# Substitutions in an antibody Fv directed at a muconolactone isomerase domain-containing protein

The target, a muconolactone isomerase domain-containing protein from the Bacteroidota/Chlorobiota group: MASPQLYMAELDLPVPFTQEFISLIPAQRLAIGKLMTAGAVLSISVAADRSKAWTIISAKSEEQAREIISKFPISNMIRYTLRPLFVHETVDMGLPKMSMN

The starting Fv, with heavy chain (HC) and light chain (LC) each numbered sequentially: VH: EVQLVESGGGVVQPGRSLRLSCAASGFTFSRFYMHWVRQAPGRGLEWVAVIDQGGEVTHYVDSVKGRFTISRDNSKNTLYLQMNSLRAEDTAVYFCASVEYDFYGIKEYWGQGTLVTVSS VL: DIQMTQSPSSLSASVGDRVTITCRASQSIRTILNWYQQKPGKAPNLLIFAASNLQSGVPSRFSGSGSGTEFTLTISSLQPEDFAAYYCLQARSHPYTFGQGTRLEIK

This is the structural model for those sequences.
Amino acid sequence: MASPQLYMAELDLPVPFTQEFISLIPAQRLAIGKLMTAGAVLSISVAADRSKAWTIISAKSEEQAREIISKFPISNMIRYTLRPLFVHETVDMGLPKMSMN
Amino acid sequence: EVQLVESGGGVVQPGRSLRLSCAASGFTFSRFYMHWVRQAPGRGLEWVAVIDQGGEVTHYVDSVKGRFTISRDNSKNTLYLQMNSLRAEDTAVYFCASVEYDFYGIKEYWGQGTLVTVSS
Amino acid sequence: DIQMTQSPSSLSASVGDRVTITCRASQSIRTILNWYQQKPGKAPNLLIFAASNLQSGVPSRFSGSGSGTEFTLTISSLQPEDFAAYYCLQARSHPYTFGQGTRLEIK
């Protein structure tokens, strides 16, 4: 019925990283991958200096978006803000996904 | 080229002091945790101490607390270990190691070690 | 302090063999366990971090597994250059502690 809303999550990553934080990264990658396959996460970007990450979340509400983030393996080691998006445009390339080795 | 070079080892009598140094080059020293790890001859590895990037947080193995002090001078790219009240059981090769954690892994570098012998 | 118990203490094996080394922690360290290789007269070298992640430049015949209190390092097809001592390290809580080591000898 109602279309899901898109939210930009801006995550503050705990730089400089600790061994505890990086020990969670394999699990975090798996969790994000499942969410991307399910369509709940549309993108993730990390700043070159590692201090910030941005992810676009498709959710029915801000509460649901927060619930998704609360289940991130790294959730207890980050702080974040959410901002609902009015417009989100990206290239619809139609190109085959490339292996970026 | 990344290098960590320990110095200051030698032969000393029990109860005496030594100061070890670890000179770093080829990487941004101030971004790394610094560790001392020791290995008694023919024995396994023992972690001794760590200091964080800013020199504010330190931790020690119980057997050296109160006797050893880890410190760093980021302007000189140098790590130190002040070893007081040395005991025979402190005899070991002392390695310095540097660690930086990144999103995709760990940067970890080791020195060659310096031998400390405590004997009467 | 968290105690790390490593087994076996020594091991002889032939080139091509599959080798398994085990570490047990006295309390949970989740996955915050590293494996190191040390050749005689040299500093240790990091092989595996966070229980199962291969360090850059380490051959793919090395692998790690485990969580909680029990961990294994596996060499799937032993090579002559793998003759060394192997150590686990827990870095979950201070003081960090190594296992006592495993000496691997190639027949």

All structures and binding effects described here were computed, and none was measured.

## Step 1. HC Y101F

Against the target, the HC Y101F variant was predicted to perform worse than the parent sequence, which was kept. HC Y101, in CDR-H3, had rested against target F17, T18, Q19 and I22, where a loop runs into a helix, and had formed a hydrogen bond with Q19. Phenylalanine preserves the ring but lacks the hydroxyl, so the loss of polar character may have mattered. The variant could not be placed reliably on the target, which left its contacts unknown.

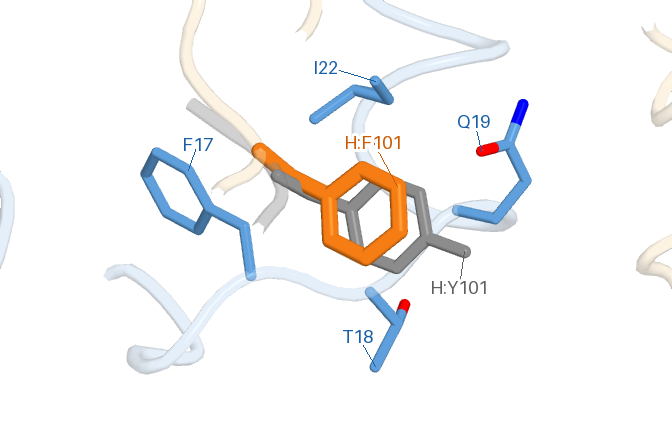
HC Y101F beside target F17, T18, Q19 and I22, with the old side chain in gray, the new one in orange and target residues in blue. In every panel, a dashed line is a polar contact in that particular model; some don't hold up in repeat predictions, and the text doesn't count them.

## Step 2. LC A91Y

Predicted affinity following LC A91Y turned out far lower, and the substitution was discarded. LC A91, in CDR-L3, had only grazed target Q19, and no dependable binding geometry emerged with tyrosine in its place. A large ring probably crowded a space that suited a methyl group. A sparse contact does not necessarily mean that there is room to fill.

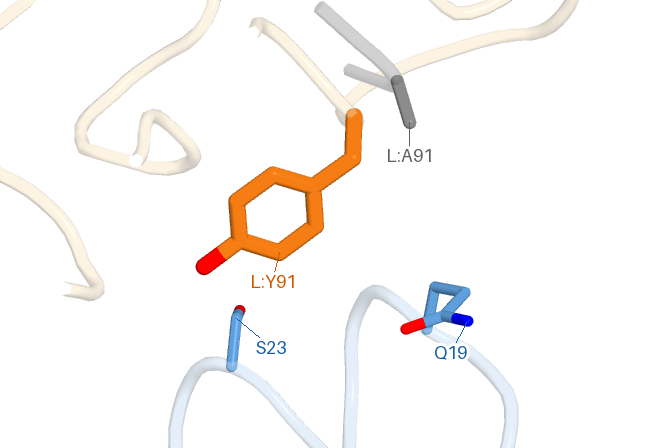
LC A91Y with target Q19 and S23.

## Step 3. HC F103M + LC R30D

In the HC F103M + LC R30D variant, modelled recognition of the target was far poorer than in the parent sequence. HC F103, in CDR-H3, had lain against the hydrophobic target residues F17, I25 and V46, with a backbone hydrogen bond to R29. LC R30, in CDR-L1, had formed a salt bridge with target E20. The pair exchanged a rigid ring for a flexible chain and reversed a charge, but the variant's position was too uncertain to show which mattered. Neither substitution was kept.

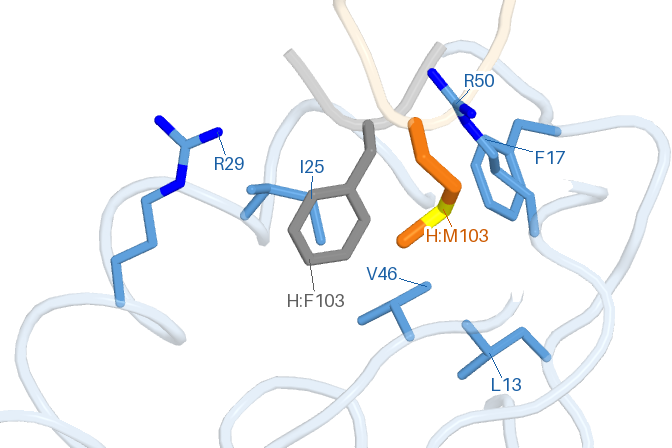
HC F103M, overlaid on the parent complex, among target L13, F17, I25, R29, V46 and R50.

## Step 4. HC Y101L + HC F103R

Carrying HC Y101L + HC F103R, the binder was expected to attach far less firmly. These two CDR-H3 rings had covered the target surface from F17 to I25, together with V46. Leucine offers neither a flat ring nor a hydroxyl, while arginine would bring positive charge to a hydrophobic patch near target R29 and R50. Either could have been costly. No reliable complex was obtained, and the parent sequence stood.

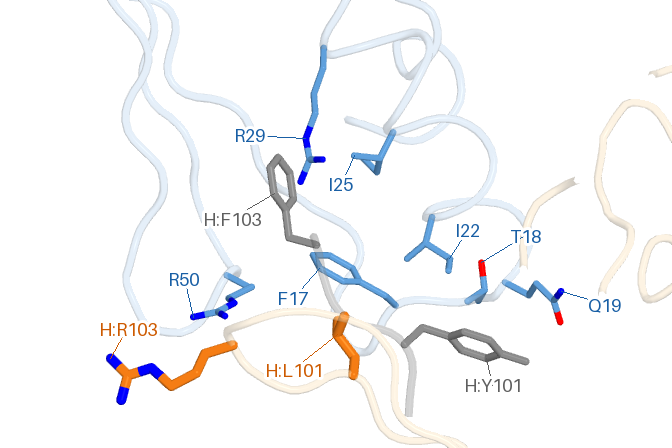
HC Y101L + HC F103R, overlaid on the parent complex, with target F17, T18, Q19, I22, I25, R29 and R50.

## Step 5. HC Y101V

HC Y101V tended to worsen predicted binding by a large margin and was rejected. The variant's placement was unresolved, but a short, branched valine would be unlikely to span target F17, T18, Q19 and I22 as tyrosine had. The penalty exceeded that of phenylalanine in step 1, suggesting that the ring itself supplied much of the value of this position.

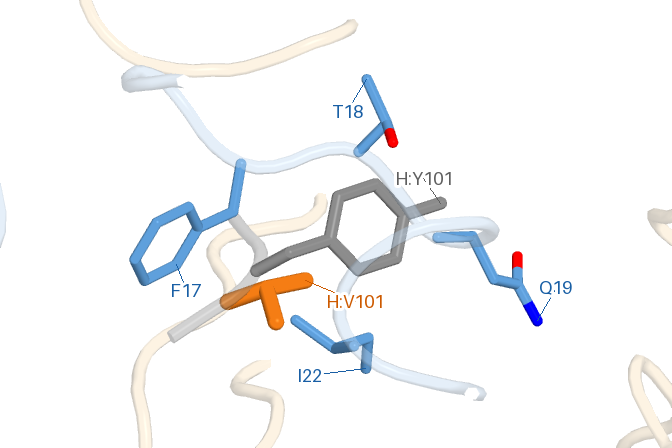
HC Y101V, overlaid on the parent complex, near target F17, T18, Q19 and I22.

## Step 6. HC F103S + HC G105P

The HC F103S + HC G105P variant performed far worse than the parent sequence in the computation, and both substitutions were dropped. Serine is too small and polar to replace a ring against target F17, I25 and V46. HC G105 had made only glancing contact with target I22, but proline there would restrict the CDR-H3 backbone. Lost hydrophobic contact and an altered loop were both plausible causes, and with no trustworthy structure they could not be separated.

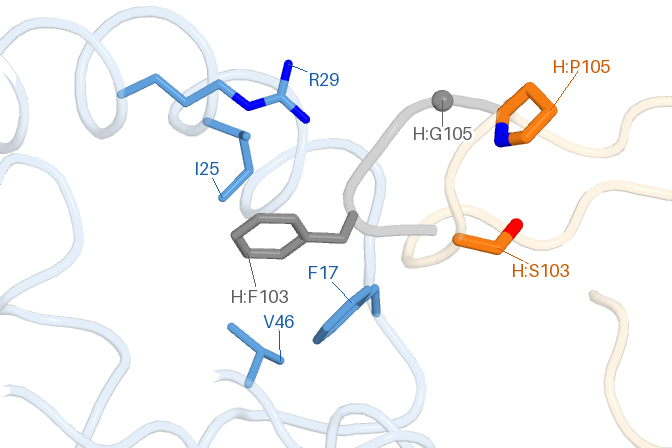
HC F103S + HC G105P, overlaid on the parent complex, with target F17, I25, R29 and V46.

## Step 7. HC D102T + HC Y104F

Computed affinity following HC D102T + HC Y104F was far lower, so the parent sequence was retained. HC D102 had formed a salt bridge with R50 in a target loop, whereas its CDR-H3 neighbor HC Y104 had merely brushed target R29. Neutral threonine cannot maintain a salt bridge, which offered one explanation. However, the variant had no well-defined binding mode, and the hydroxyl removed from HC Y104 might also have contributed.

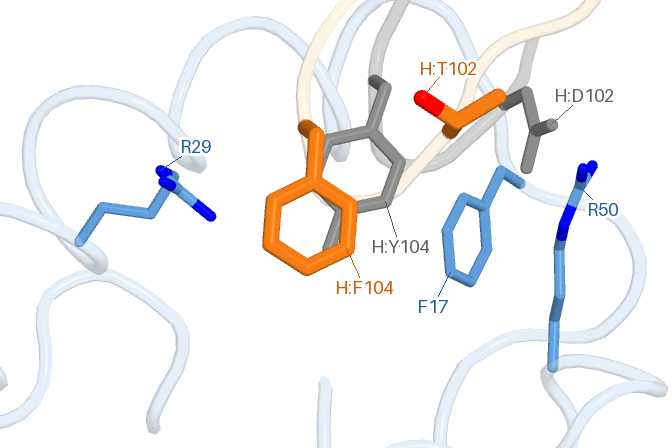
HC D102T + HC Y104F with target F17, R29 and R50.

## Step 8. HC K107T

In the HC K107T variant, predicted recognition of the target improved, and this design became the parent sequence. Neither lysine nor threonine at this CDR-H3 position made a persistent contact with the target, so the contacts did not explain the gain. A shorter, uncharged side chain may have acted indirectly, perhaps through the conformation of the loop.

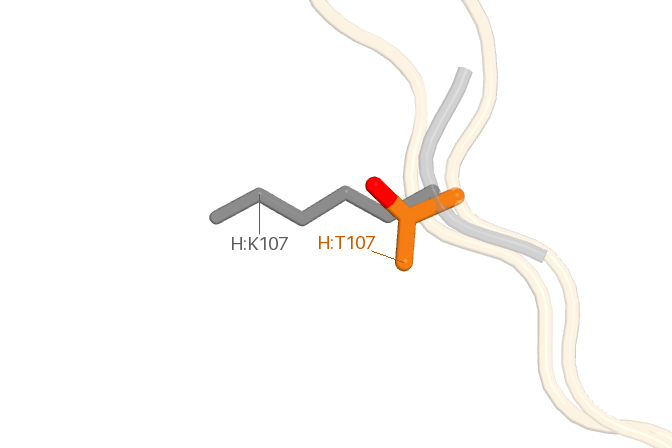
HC K107T, with no target residue close enough to be drawn.

## Step 9. HC Y101Q

With HC Y101Q, the binder was predicted to attach far less firmly than the new parent sequence, which was kept. Glutamine can form hydrogen bonds, but it lacks the broad ring that had met target F17, T18, Q19 and I22, and the variant found no convincing position on the target. Together with the phenylalanine and valine results, this suggested that the site favored a ring and a polar group combined, with the ring the more important.

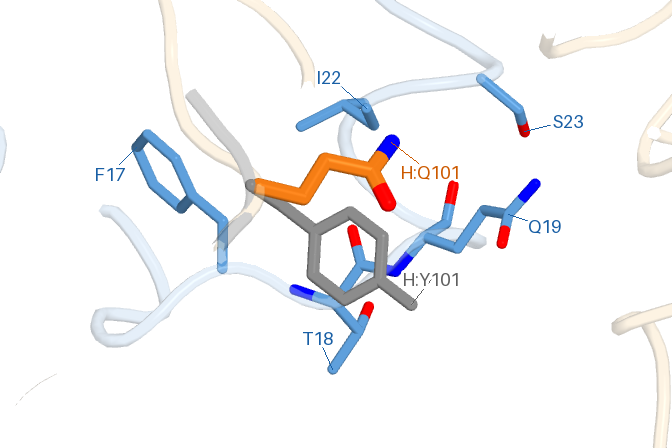
HC Y101Q, overlaid on the parent complex, near target F17, T18, Q19, I22 and S23.

## Step 10. HC F103E

HC F103E greatly weakened modelled binding and was not carried forward. In the parent sequence, HC F103 had nestled among target L13, F17, I25, V46 and R50. The variant's contacts could not be established, but burying a carboxylate in this largely nonpolar site would be costly, and the nearby arginine apparently did not compensate. As the first substitution tested alone here, it gave direct support for the importance of HC F103.

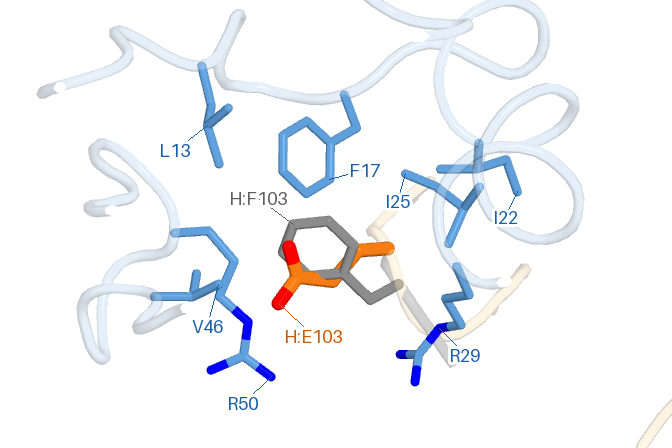
HC F103E, overlaid on the parent complex, among target L13, F17, I22, I25, R29, V46 and R50.

## Step 11. LC R30D

Against the target, the LC R30D variant was predicted to perform better than the parent sequence, and it was adopted alongside HC K107T. The salt bridge from LC R30 to target E20 disappeared, and the aspartate made no lasting target contact. These changes did not account for the improvement, although they indicated that this salt bridge was dispensable. The result also pointed toward HC F103M as the liability in step 3, with the caveat that the parent sequence had since changed.

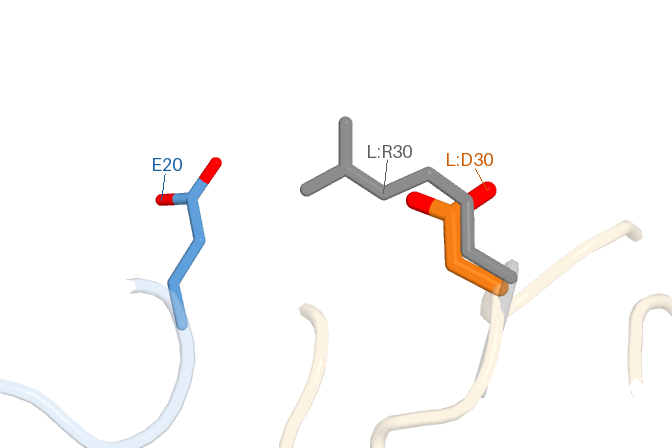
LC R30D with target E20.

## Step 12. HC Q53P + HC Y104Q

Predicted affinity following HC Q53P + HC Y104Q turned out higher, and both substitutions entered the parent sequence. In CDR-H2, proline touched target P16 as glutamine had, while neither residue at HC position 104 held a steady target contact in this comparison. The new interactions arose elsewhere. HC Y33 settled against target P16 and formed a hydrogen bond to its backbone, and HC I106 gained contact with target Q19, although LC A50 lost contact with target S23. A stiffer CDR-H2 or an adjusted CDR-H3 may have reseated the binder, but neither substitution could be credited alone.

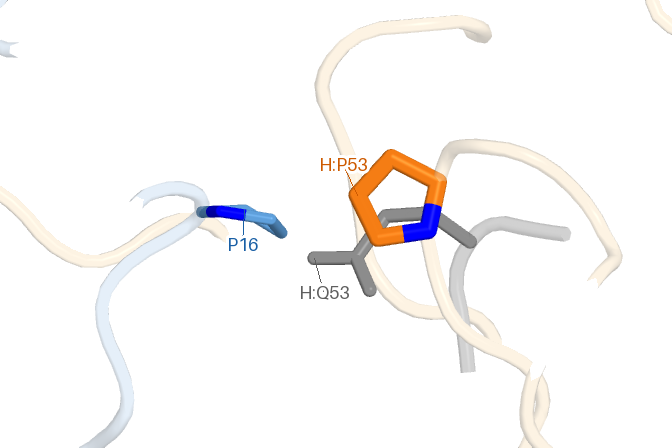
HC Q53P beside target P16.

## Step 13. HC Y33I

In the HC Y33I variant, computed recognition was far poorer than in the parent sequence, and tyrosine was retained. HC Y33, in CDR-H1, had leaned on target P16 and formed hydrogen bonds to the backbone of P16 and F17. Isoleucine made only marginal contact with F17, and HC I106 also lost its contact with target Q19. A loop with exposed backbone groups offers hydrogen bonds that an aliphatic side chain cannot make, which probably explained much of the loss.

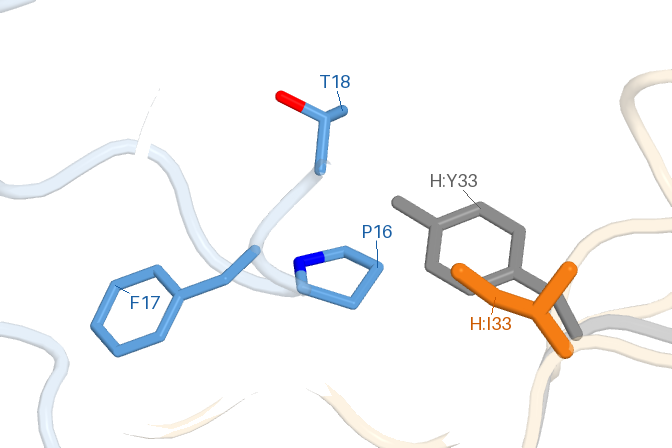
HC Y33I with target P16, F17 and T18.

## Step 14. HC V99I + HC Q104F

Carrying HC V99I + HC Q104F, the binder was expected to attach far less firmly, and the pair was rejected. Neither CDR-H3 position had consistently touched the target in the parent sequence, and the variant could not be positioned with confidence. The contacts therefore gave no explanation, although added bulk at either site might have disturbed the loop that presented HC Y101 and HC F103.

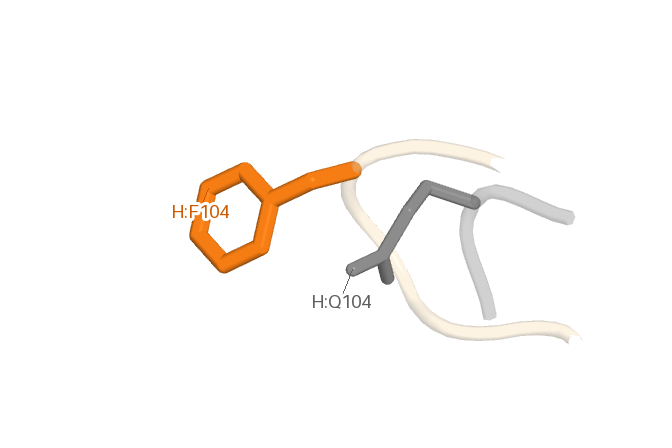
HC Q104F, overlaid on the parent complex, with no target residue close enough to be drawn.

## Step 15. HC F103M + HC Q104F

HC F103M + HC Q104F tended to worsen predicted binding, and the parent sequence was kept. Methionine preserved the contacts with target F17, I25 and V46 but lost the one with R50. HC F104 gained contact with target R29, while HC I106 lost contact with target Q19. Methionine may have filled the hydrophobic site less well than a ring, though the effects of the two substitutions were not separable. The milder loss than in step 14, which shared HC Q104F, hinted that HC V99I had contributed there.

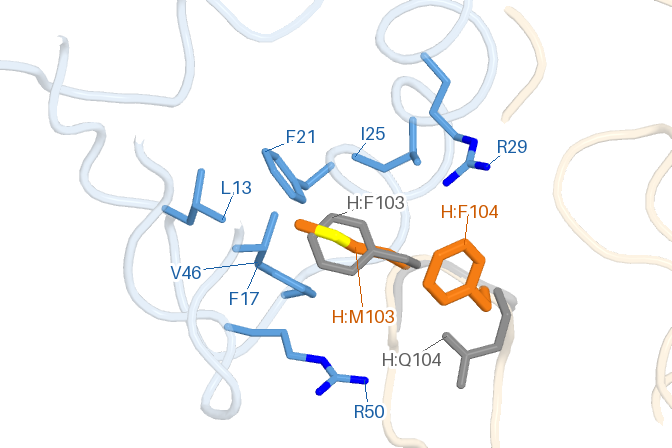
HC F103M + HC Q104F with target L13, F17, F21, I25, R29, V46 and R50.

## The resulting design and the preferences of the target

The best design carried HC Q53P + HC Y104Q + HC K107T + LC R30D. It was predicted to bind far better than the starting Fv, with a confidently modelled interface.

Its sequence: VH: EVQLVESGGGVVQPGRSLRLSCAASGFTFSRFYMHWVRQAPGRGLEWVAVIDPGGEVTHYVDSVKGRFTISRDNSKNTLYLQMNSLRAEDTAVYFCASVEYDFQGITEYWGQGTLVTVSS VL: DIQMTQSPSSLSASVGDRVTITCRASQSIDTILNWYQQKPGKAPNLLIFAASNLQSGVPSRFSGSGSGTEFTLTISSLQPEDFAAYYCLQARSHPYTFGQGTRLEIK

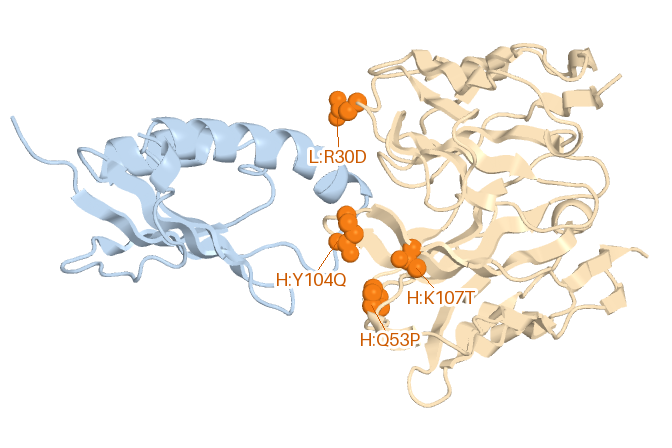
The whole final complex, with the target in pale blue, the binder in pale orange and the side chains that differ from the start as orange spheres.

The predictions favored three aromatic anchors. HC Y33 supplied a ring and hydrogen bonds for the target loop at P16 and F17, with HC P53 also touching P16. HC Y101 covered target F17, T18, Q19 and I22, and tyrosine surpassed every replacement tried, although its initial hydrogen bond to Q19 was absent from the final model. HC F103 provided a large nonpolar ring for target F17, I25, V46 and R50.

Around these anchors, the acidic HC D102 paired with target R50, and the basic LC R92 paired with target E20, the former partner of LC R30. LC N34 formed a hydrogen bond with target Q19, while the aliphatic HC I106 met Q19 and I22, and LC I32 met Q19 and E20. None of these supporting residues was tested alone.

The predictions argued against removing the anchor rings, placing charge at HC position 103 or putting a bulky ring at LC position 91. Every variant with phenylalanine at HC position 104 also fared worse, though always with a second substitution. They favored keeping the aromatic core intact and varying its periphery, where all the predicted gains arose.